The target is a DUF1657 domain-containing protein from Caldanaerobius.

Target sequence: MTVKSDLEKAKIAAQSALANYADFGNKTEDQMAKQMFKQMEQDMQRHIDMLNNRLNYLNQKNELNQMQAAQQQQQQQQAKAQIKNNVLKD

Starting nanobody, numbered sequentially along the chain: QVQLVESGGGLVQPGRSLRLSCAASGYSLDDRLVAWYRQAPGKQRELVASILNEGFTNYADSVKGRFTISRDNGKNTVYLQMNSLKPEDTAVYYCNVGSYDYWGQGTQVTVSS

Folding the sequences together gives this model.
């Protein structure tokens, strides 16, 4: 939860930076600055990709954990029902 | 394989409109900066418009108020609506995902003078 929230905040920051660098690079007439902002834009895209990959992994892991928890809860309910039936046979 | 396919170009009279489409396959455009560039004969390729998402769009001064970039994430497609076309808009228009240097094949737009 906290890790996922931090990753989401980092992604928003990277998106904002990417958009700004793209805009700065398009508007400046300084060729050296143009090249610098283009590189910085590409750097932010790589950051967004890394963050998305990690967020996707965490989402998939969370879905698996939820499926496993539901299966364990179902198995525990079945085990409780079996124990209850054994006690009542008497 | 990643592909960007532009469409919607053609020959039109000044003052008319066209809508260009850039459809991606094998690659999601979500969270990507997608741009339209154009190149007229003998000139360098220039940025026309770009979109990262609804809150982050950018336009060349020469097209502001006439062109609108948008995206449809459900169709993995970016559009360029070109209104009030002028002969100076004549060029090959390219779709680009700049961060990974992905380019489409280009679509010709000719505005007869």
């Amino acid at each position: 939860m906290t890790v996922k929230s931090d990753l989401e905040k980092a992604k928003i920051a990277a998106q904002s930076a990417l958009a700004n660098y793209a805009d700065f690079g398009n508007k400046t007439e300084d060729q050296m600055a143009k090249q610098m902002f283009k590189q910085m834009e590409q750097d932010m895209q790589r950051h967004i990709d890394m963050l998305n990959n990690r967020l996707n992994y965490l989402n998939q892991k969370n879905e698996l954990n939820q499926m496993q928890a539901a299966q364990q809860q179902q198995q525990q309910q079945q085990a409780k029902a079996q124990i209850k039936n054994n006690v009542l046979k008497d | 394989q990643v592909q960007l396919v532009e469409s919607g170009g053609g020959l039109v009279q000044p003052g008319r409109s066209l809508r260009l489409s850039c459809a991606a396959s094998g690659y999601s455009l979500d969270d990507r900066l997608v741009a339209w560039y154009r190149q007229a004969p003998g000139k360098q390729r220039e940025l026309v418009a770009s979109i990262l998402n609804e809150g982050f769009t950018n336009y060349a001064d020469s097209v502001k108020g006439r062109f609108t970039i948008s995206r449809d994430n459900g169709k993995n497609t970016v559009y360029l609506q070109m209104n009030s076309l002028k002969p100076e808009d004549t060029a090959v228009y390219y779709c680009n995902v700049g961060s990974y240097d992905y380019w489409g094949q280009g679509t010709q737009v000719t505005v007869s003078s």

Every structure and outcome here is a computer prediction, not a laboratory measurement.

## Mutant 1

What does Gly98→Trp do in the binder's CDR3, where the glycine just grazes target Lys38 and Gln42?

Result: The mutant ranks lower than the starting design, which remains the incumbent. It cannot be placed reliably, perhaps because the rigid indole does not fit.

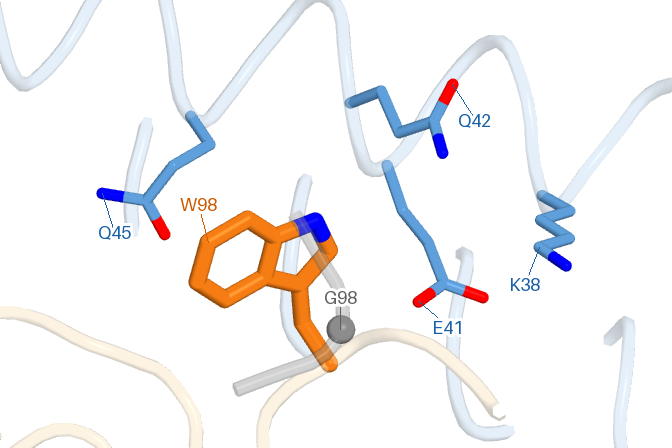
Gly98→Trp near target Lys38, Glu41, Gln42 and Gln45, with the old side chain gray, the new one orange and target residues blue. Dashes in these pictures mark polar contacts in a single prediction; the text counts only contacts that most of the models share.

## Mutant 2

Binder Leu33, in CDR1, rests against target Leu18. How does Leu33→Ile fare?

Result: It is predicted to be tolerated, without gain, so the incumbent stays. Isoleucine, similarly sized and hydrophobic, keeps the contact, and binder Leu52 now reaches Leu18 too.

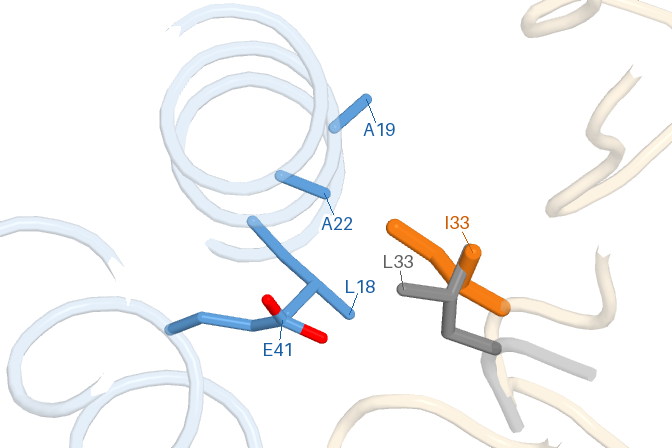
Leu33→Ile near target Leu18, Ala19, Ala22 and Glu41.

## Mutant 3

In CDR2, binder Phe56 lies across target Gln15, Ser16 and Ala19. What follows from Phe56→Thr?

Result: The modelled interaction gets weaker, and the replacement is dropped. No dependable binding arrangement emerges; threonine's branching next to the backbone may be awkward here.

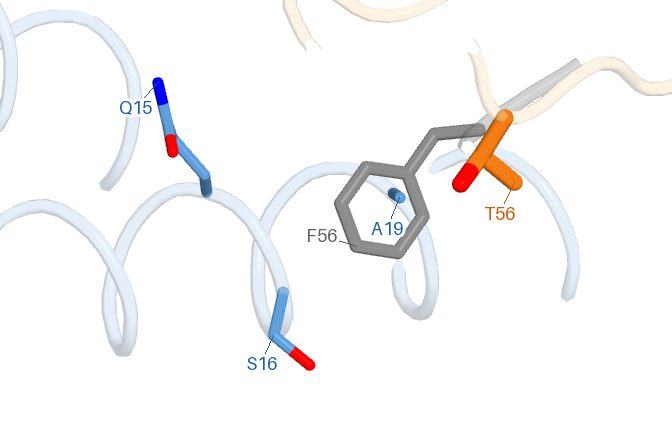
Phe56→Thr, overlaid on the earlier pose, near target Gln15, Ser16 and Ala19.

## Mutant 4

What about Leu33→Tyr, which puts a ring where the binder's leucine meets target Leu18?

Result: The ranking is about level, and leucine stays. Tyrosine touches target Leu18, Ala22 and Glu41 and makes a hydrogen bond involving the backbone with Gln45. There seems to be room, but added contact brings no advantage.

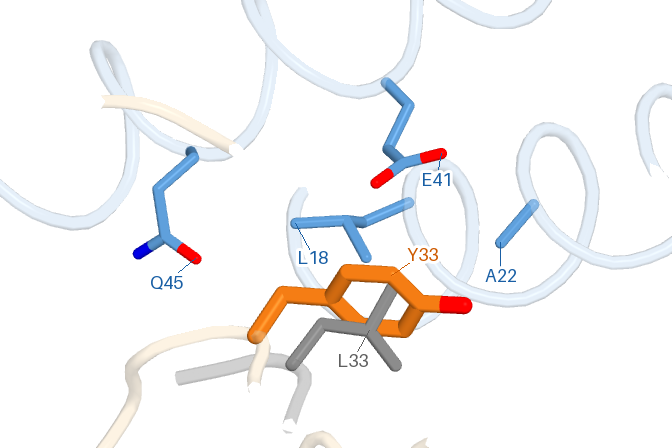
Leu33→Tyr near target Leu18, Ala22, Glu41 and Gln45.

## Mutant 5

Binder Asn53, in CDR2, only brushes target Gln15. What does Asn53→Asp change?

Result: The calculation is indifferent, and the incumbent stands. The binder repositions, with Asp53 forming a salt bridge to target Lys11 and a hydrogen bond to Gln15. Binder Asp31 loses its bonds to those residues and to Asn52, so gains and losses probably cancel.

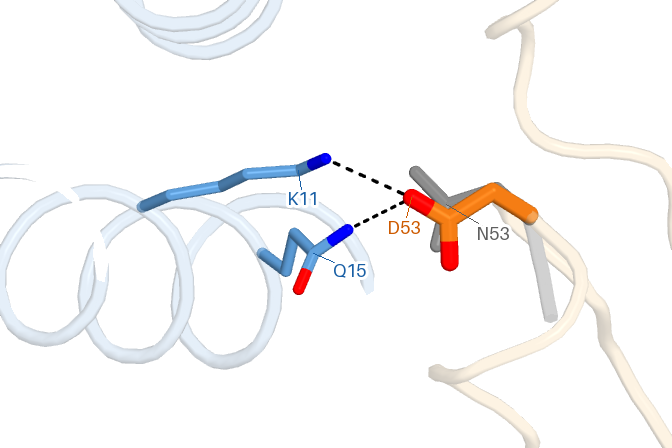
Asn53→Asp near target Lys11 and Gln15, with the old binder overlaid on the new pose.

## Mutant 6

Binder Asn58 (CDR2) hydrogen-bonds to target Asp23, while binder Tyr100 (CDR3) leans on Gln45 and hydrogen-bonds to Asp49. How does Asn58→His/Tyr100→His compare?

Result: The pair is computed to be neutral and is not kept. His58 preserves the bond to Asp23, but His100 finds no lasting partner, suggesting that the tyrosine's contacts are dispensable.

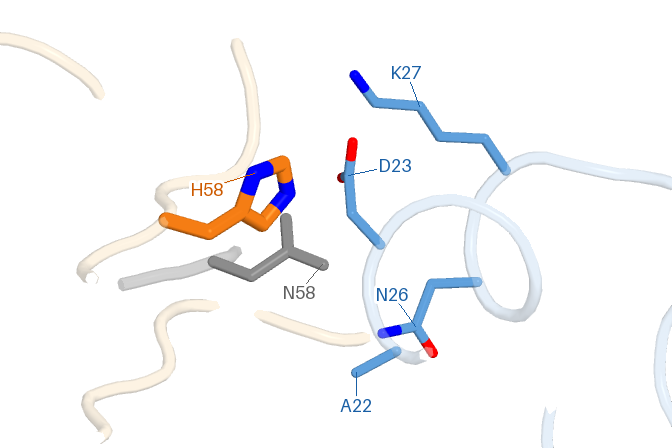
Asn58→His near target Ala22, Asp23, Asn26 and Lys27.

## Mutant 7

In CDR1, binder Asp31 forms a salt bridge with target Lys11 and hydrogen bonds with Gln15, Asn52 and, via backbone, Gln45. What happens with Asp31→Thr?

Result: It ranks about the same, leaving aspartate in place. Threonine still bonds to target Asn52 and sits against Ile48, which may offset the lost polar contacts.

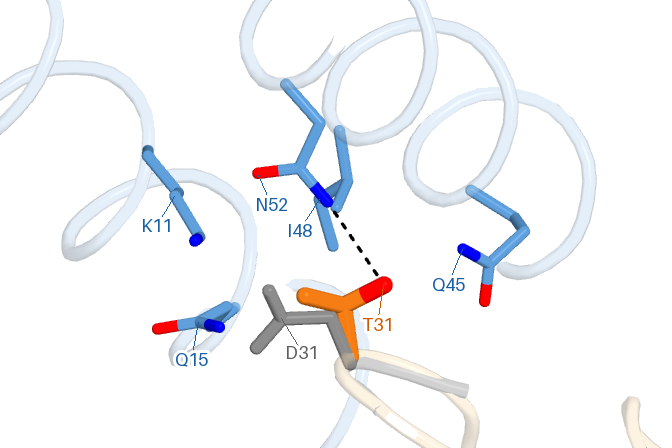
Asp31→Thr near target Lys11, Gln15, Gln45, Ile48 and Asn52.

## Mutant 8

Binder Gly98 has only glancing contact with target Lys38 and Gln42. What does Gly98→Ala make of it?

Result: Alanine is predicted to be tolerated but does not displace the incumbent. It skims those residues and Glu41; a methyl apparently fits while contributing little.

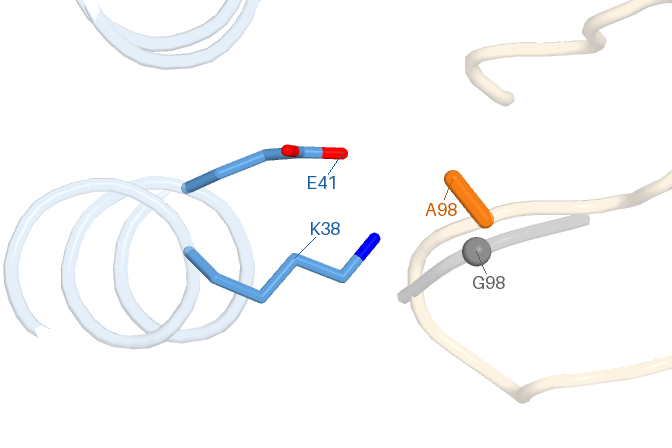
Gly98→Ala near target Lys38 and Glu41.

## Mutant 9

How does Leu33→Ala affect a binder whose leucine nestles against target Leu18?

Result: The calculation disfavors it, and leucine stays. The binder's placement becomes uncertain. Since isoleucine and tyrosine both serve, alanine is probably too short to cover Leu18.

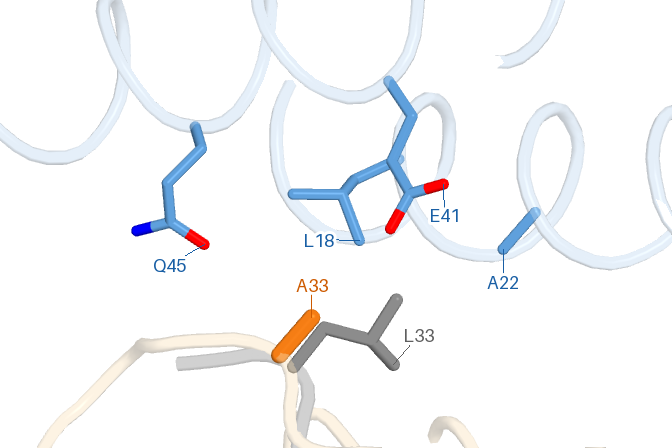
Leu33→Ala near target Leu18, Ala22, Glu41 and Gln45.

## Mutant 10

Binder Leu52 (CDR2) contacts target Gln15, and binder Ser99 (CDR3) touches and hydrogen-bonds to Gln45. What comes of Leu52→Ser/Ser99→Leu?

Result: The pair is predicted to be damaging and is discarded. No clear docking arrangement remains. Lost packing at 52, crowding at 99, or both could be responsible.

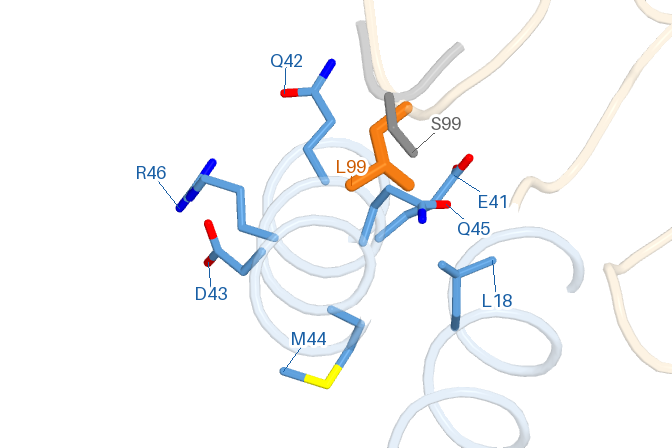
Ser99→Leu, overlaid on the earlier pose, near target Leu18, Glu41, Gln42 and Gln45.

## Mutant 11

How does Gly98→Tyr fare where the binder passes lightly over target Lys38 and Gln42?

Result: It is computed to be unfavorable, and the incumbent holds. As with tryptophan, the complex is poorly defined, suggesting that broad, rigid rings do not suit this spot.

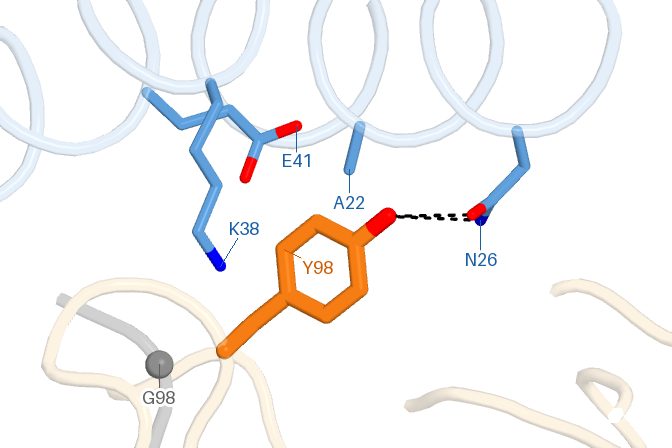
Gly98→Tyr near target Ala22, Asn26, Lys38 and Glu41.

## Mutant 12

Binder Asn58 hydrogen-bonds to target Asp23. What is the effect of the nonpolar replacement Asn58→Leu?

Result: The modelled interaction is essentially unchanged, and asparagine stays. Leucine simply lies against Asp23, so the hydrogen bond appears optional.

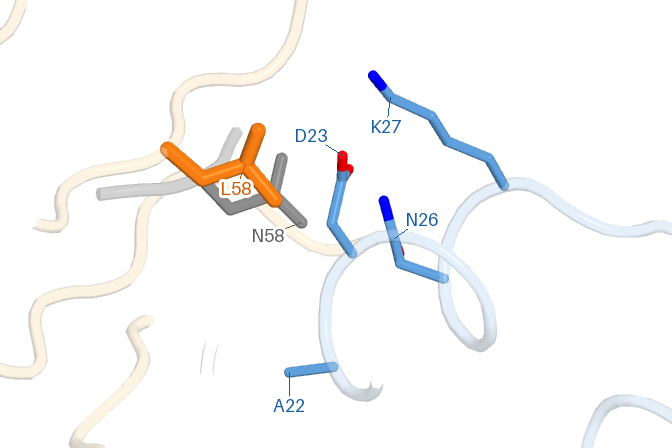
Asn58→Leu near target Ala22, Asp23, Asn26 and Lys27.

## Mutant 13

Binder Ser28 (CDR1) has no regular partner on the target, and Gly98 grazes target Lys38 and Gln42. What does Ser28→Thr/Gly98→Arg do?

Result: The mutant ranks higher and becomes the incumbent. Thr28 stays out of contact. Arg98 lies along target Glu41 and forms a salt bridge with it, plus a backbone-mediated hydrogen bond with Lys38 despite their like charges. A flexible, positive side chain plausibly fits where rings do not, though neither replacement is tested alone.

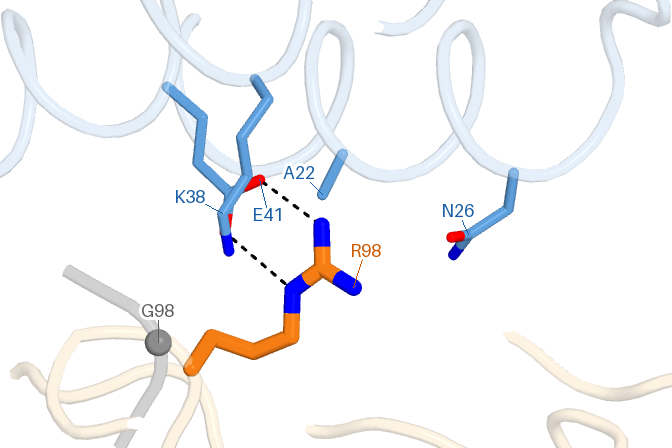
Gly98→Arg near target Ala22, Asn26, Lys38 and Glu41.

## Mutant 14

In the new incumbent, Ser99 rests on target Gln45. How does Ser99→Ala compare?

Result: It is predicted to be tolerated, with no advantage, so serine remains. Alanine keeps that contact and adds a backbone hydrogen bond with target Gln42. The hydroxyl seems unnecessary.

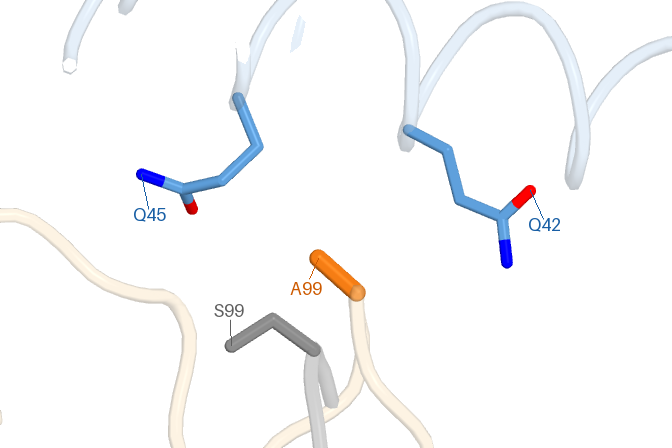
Ser99→Ala near target Gln42 and Gln45.

## Mutant 15

Binder Asp31 engages target Lys11, Gln15, Gln45, Ile48 and Asn52, while its neighbor Arg32 touches Gln45 and forms a salt bridge with Asp49. What happens with Asp31→Arg/Arg32→Phe?

Result: The modelled interaction gets far weaker, and both replacements are rejected. The binder has no trustworthy placement. Arg31 would bring positive charge toward Lys11, and Phe32 cannot pair with Asp49; either or both may explain the drop.

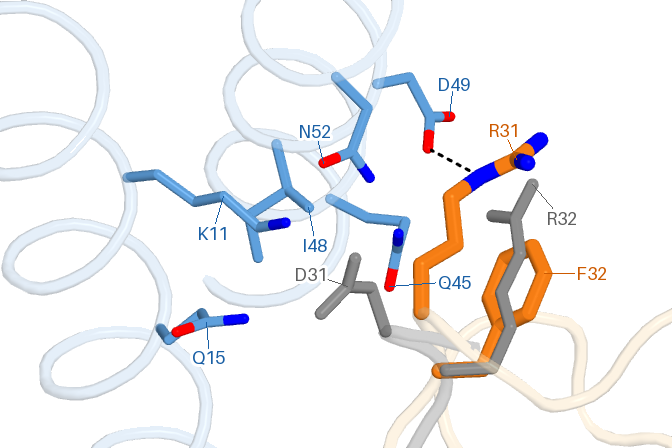
Asp31→Arg/Arg32→Phe near target Lys11, Gln15, Gln45, Ile48, Asp49 and Asn52.

## Mutant 16

Binder Gly55, in CDR2, makes no persistent contact with the target. What does Gly55→Ala do?

Result: It is favored by the calculation and joins the incumbent. Alanine is also out of contact, so the interface offers no explanation; it may restrict the loop's flexibility.

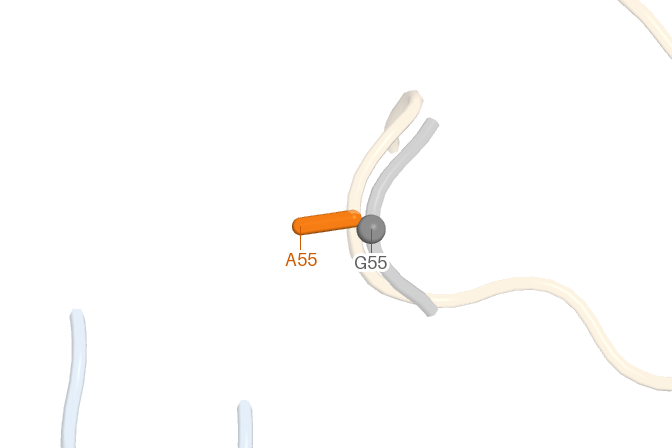
Gly55→Ala, with no target residue close enough to draw.

## Mutant 17

Binder Phe56 still covers target Gln15, Ser16 and Ala19. How does Phe56→Asn fare?

Result: The replacement is predicted to be advantageous and is carried forward. Asn56 touches only Ala19. Binder Leu52 gains contact with target Leu18, and binder Asn58 now rests against Asp23 without its hydrogen bond. These contacts do not clearly explain the gain. Asparagine may suit the loop's shape better than threonine, although threonine was tried in an earlier background.

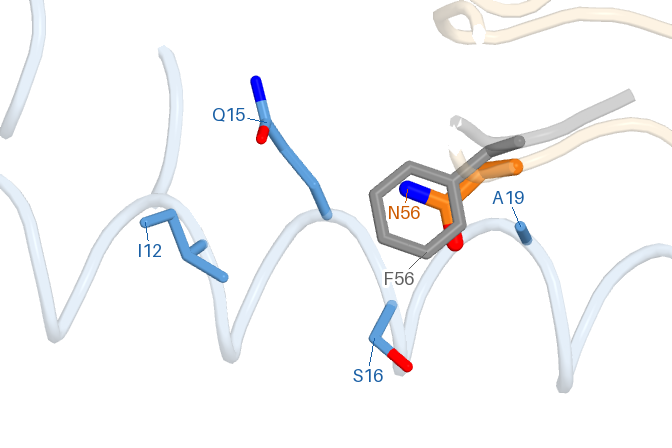
Phe56→Asn near target Ile12, Gln15, Ser16 and Ala19.

## Mutant 18

With binder Asn58 lying against target Asp23, what does Asn58→Asp bring?

Result: The mutant ranks lower, and asparagine stays. Asp58 sits close to the equally negative Asp23. Repulsion is the likely cause, since histidine and leucine are accepted here, and a new hydrogen bond from binder Arg98 to target Asn26 does not compensate.

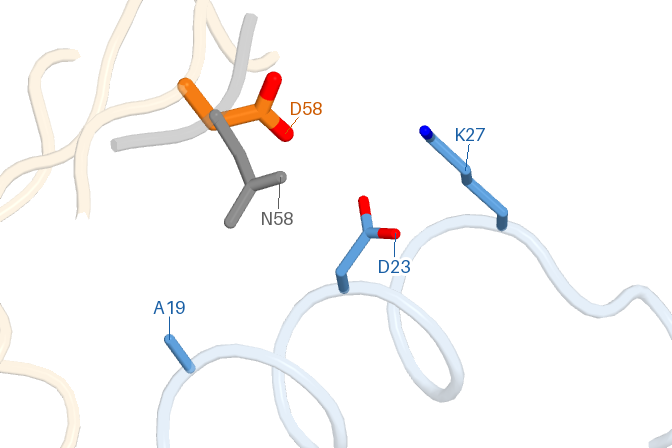
Asn58→Asp near target Ala19, Asp23 and Lys27.

## Mutant 19

By now binder Tyr100 only brushes target Asp49. What follows from Tyr100→Asp?

Result: The replacement is computed to be favorable and is kept. Asp100 has no consistent contact with the target, so the gain has no evident source at the interface.

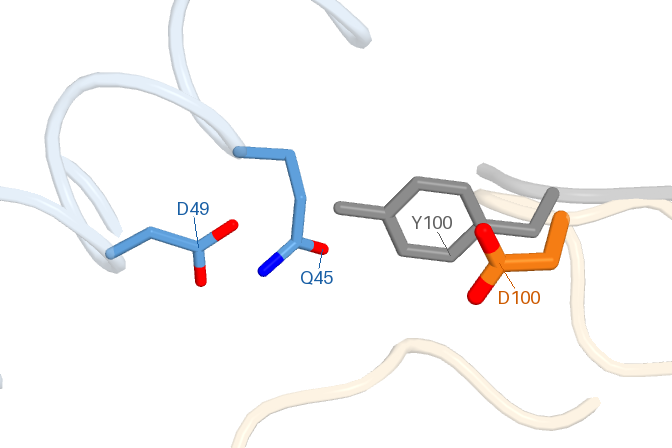
Tyr100→Asp near target Gln45 and Asp49.

## What the target wants

The best design carries Ser28→Thr/Gly55→Ala/Phe56→Asn/Gly98→Arg/Tyr100→Asp. It ranks far higher than the start, and its interface is predicted with confidence.

Final sequence: QVQLVESGGGLVQPGRSLRLSCAASGYTLDDRLVAWYRQAPGKQRELVASILNEANTNYADSVKGRFTISRDNGKNTVYLQMNSLKPEDTAVYYCNVRSDDYWGQGTQVTVSS

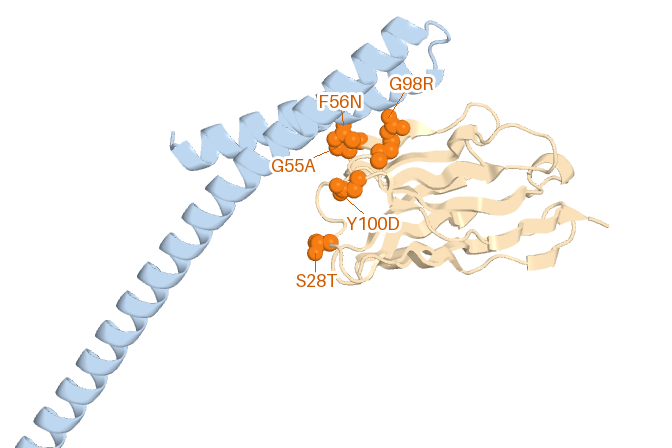
The whole final complex, with the target pale blue, the binder pale orange and side chains that differ from the start as orange spheres.

The predictions favor a binder that complements the charges on this helical surface. Binder Asp31 pairs with target Lys11, Arg32 with Asp49, and Arg98 with Glu41. Asp31 also hydrogen-bonds to target Gln15, Gln45 and Asn52, although threonine is an acceptable substitute.

They also favor hydrophobic cover for target Leu18, supplied by binder Leu33 and Leu52; isoleucine or tyrosine serves equally at 33. Around this patch, binder Asn53 hydrogen-bonds to target Gln15, and framework Leu47 rests on Asn26. Small serine or alanine suits binder position 99 against target Gln45, and asparagine, histidine or leucine suits 58 beside Asp23. Ala55, Asn56 and Asp100 are favored in the binder despite little or no contact, so counting contacts is a poor guide.

The calculations argue against tryptophan or tyrosine at binder position 98, alanine at 33, threonine at 56 and a negative charge at 58. They also disfavor Leu52→Ser/Ser99→Leu and, most strongly, Asp31→Arg/Arg32→Phe.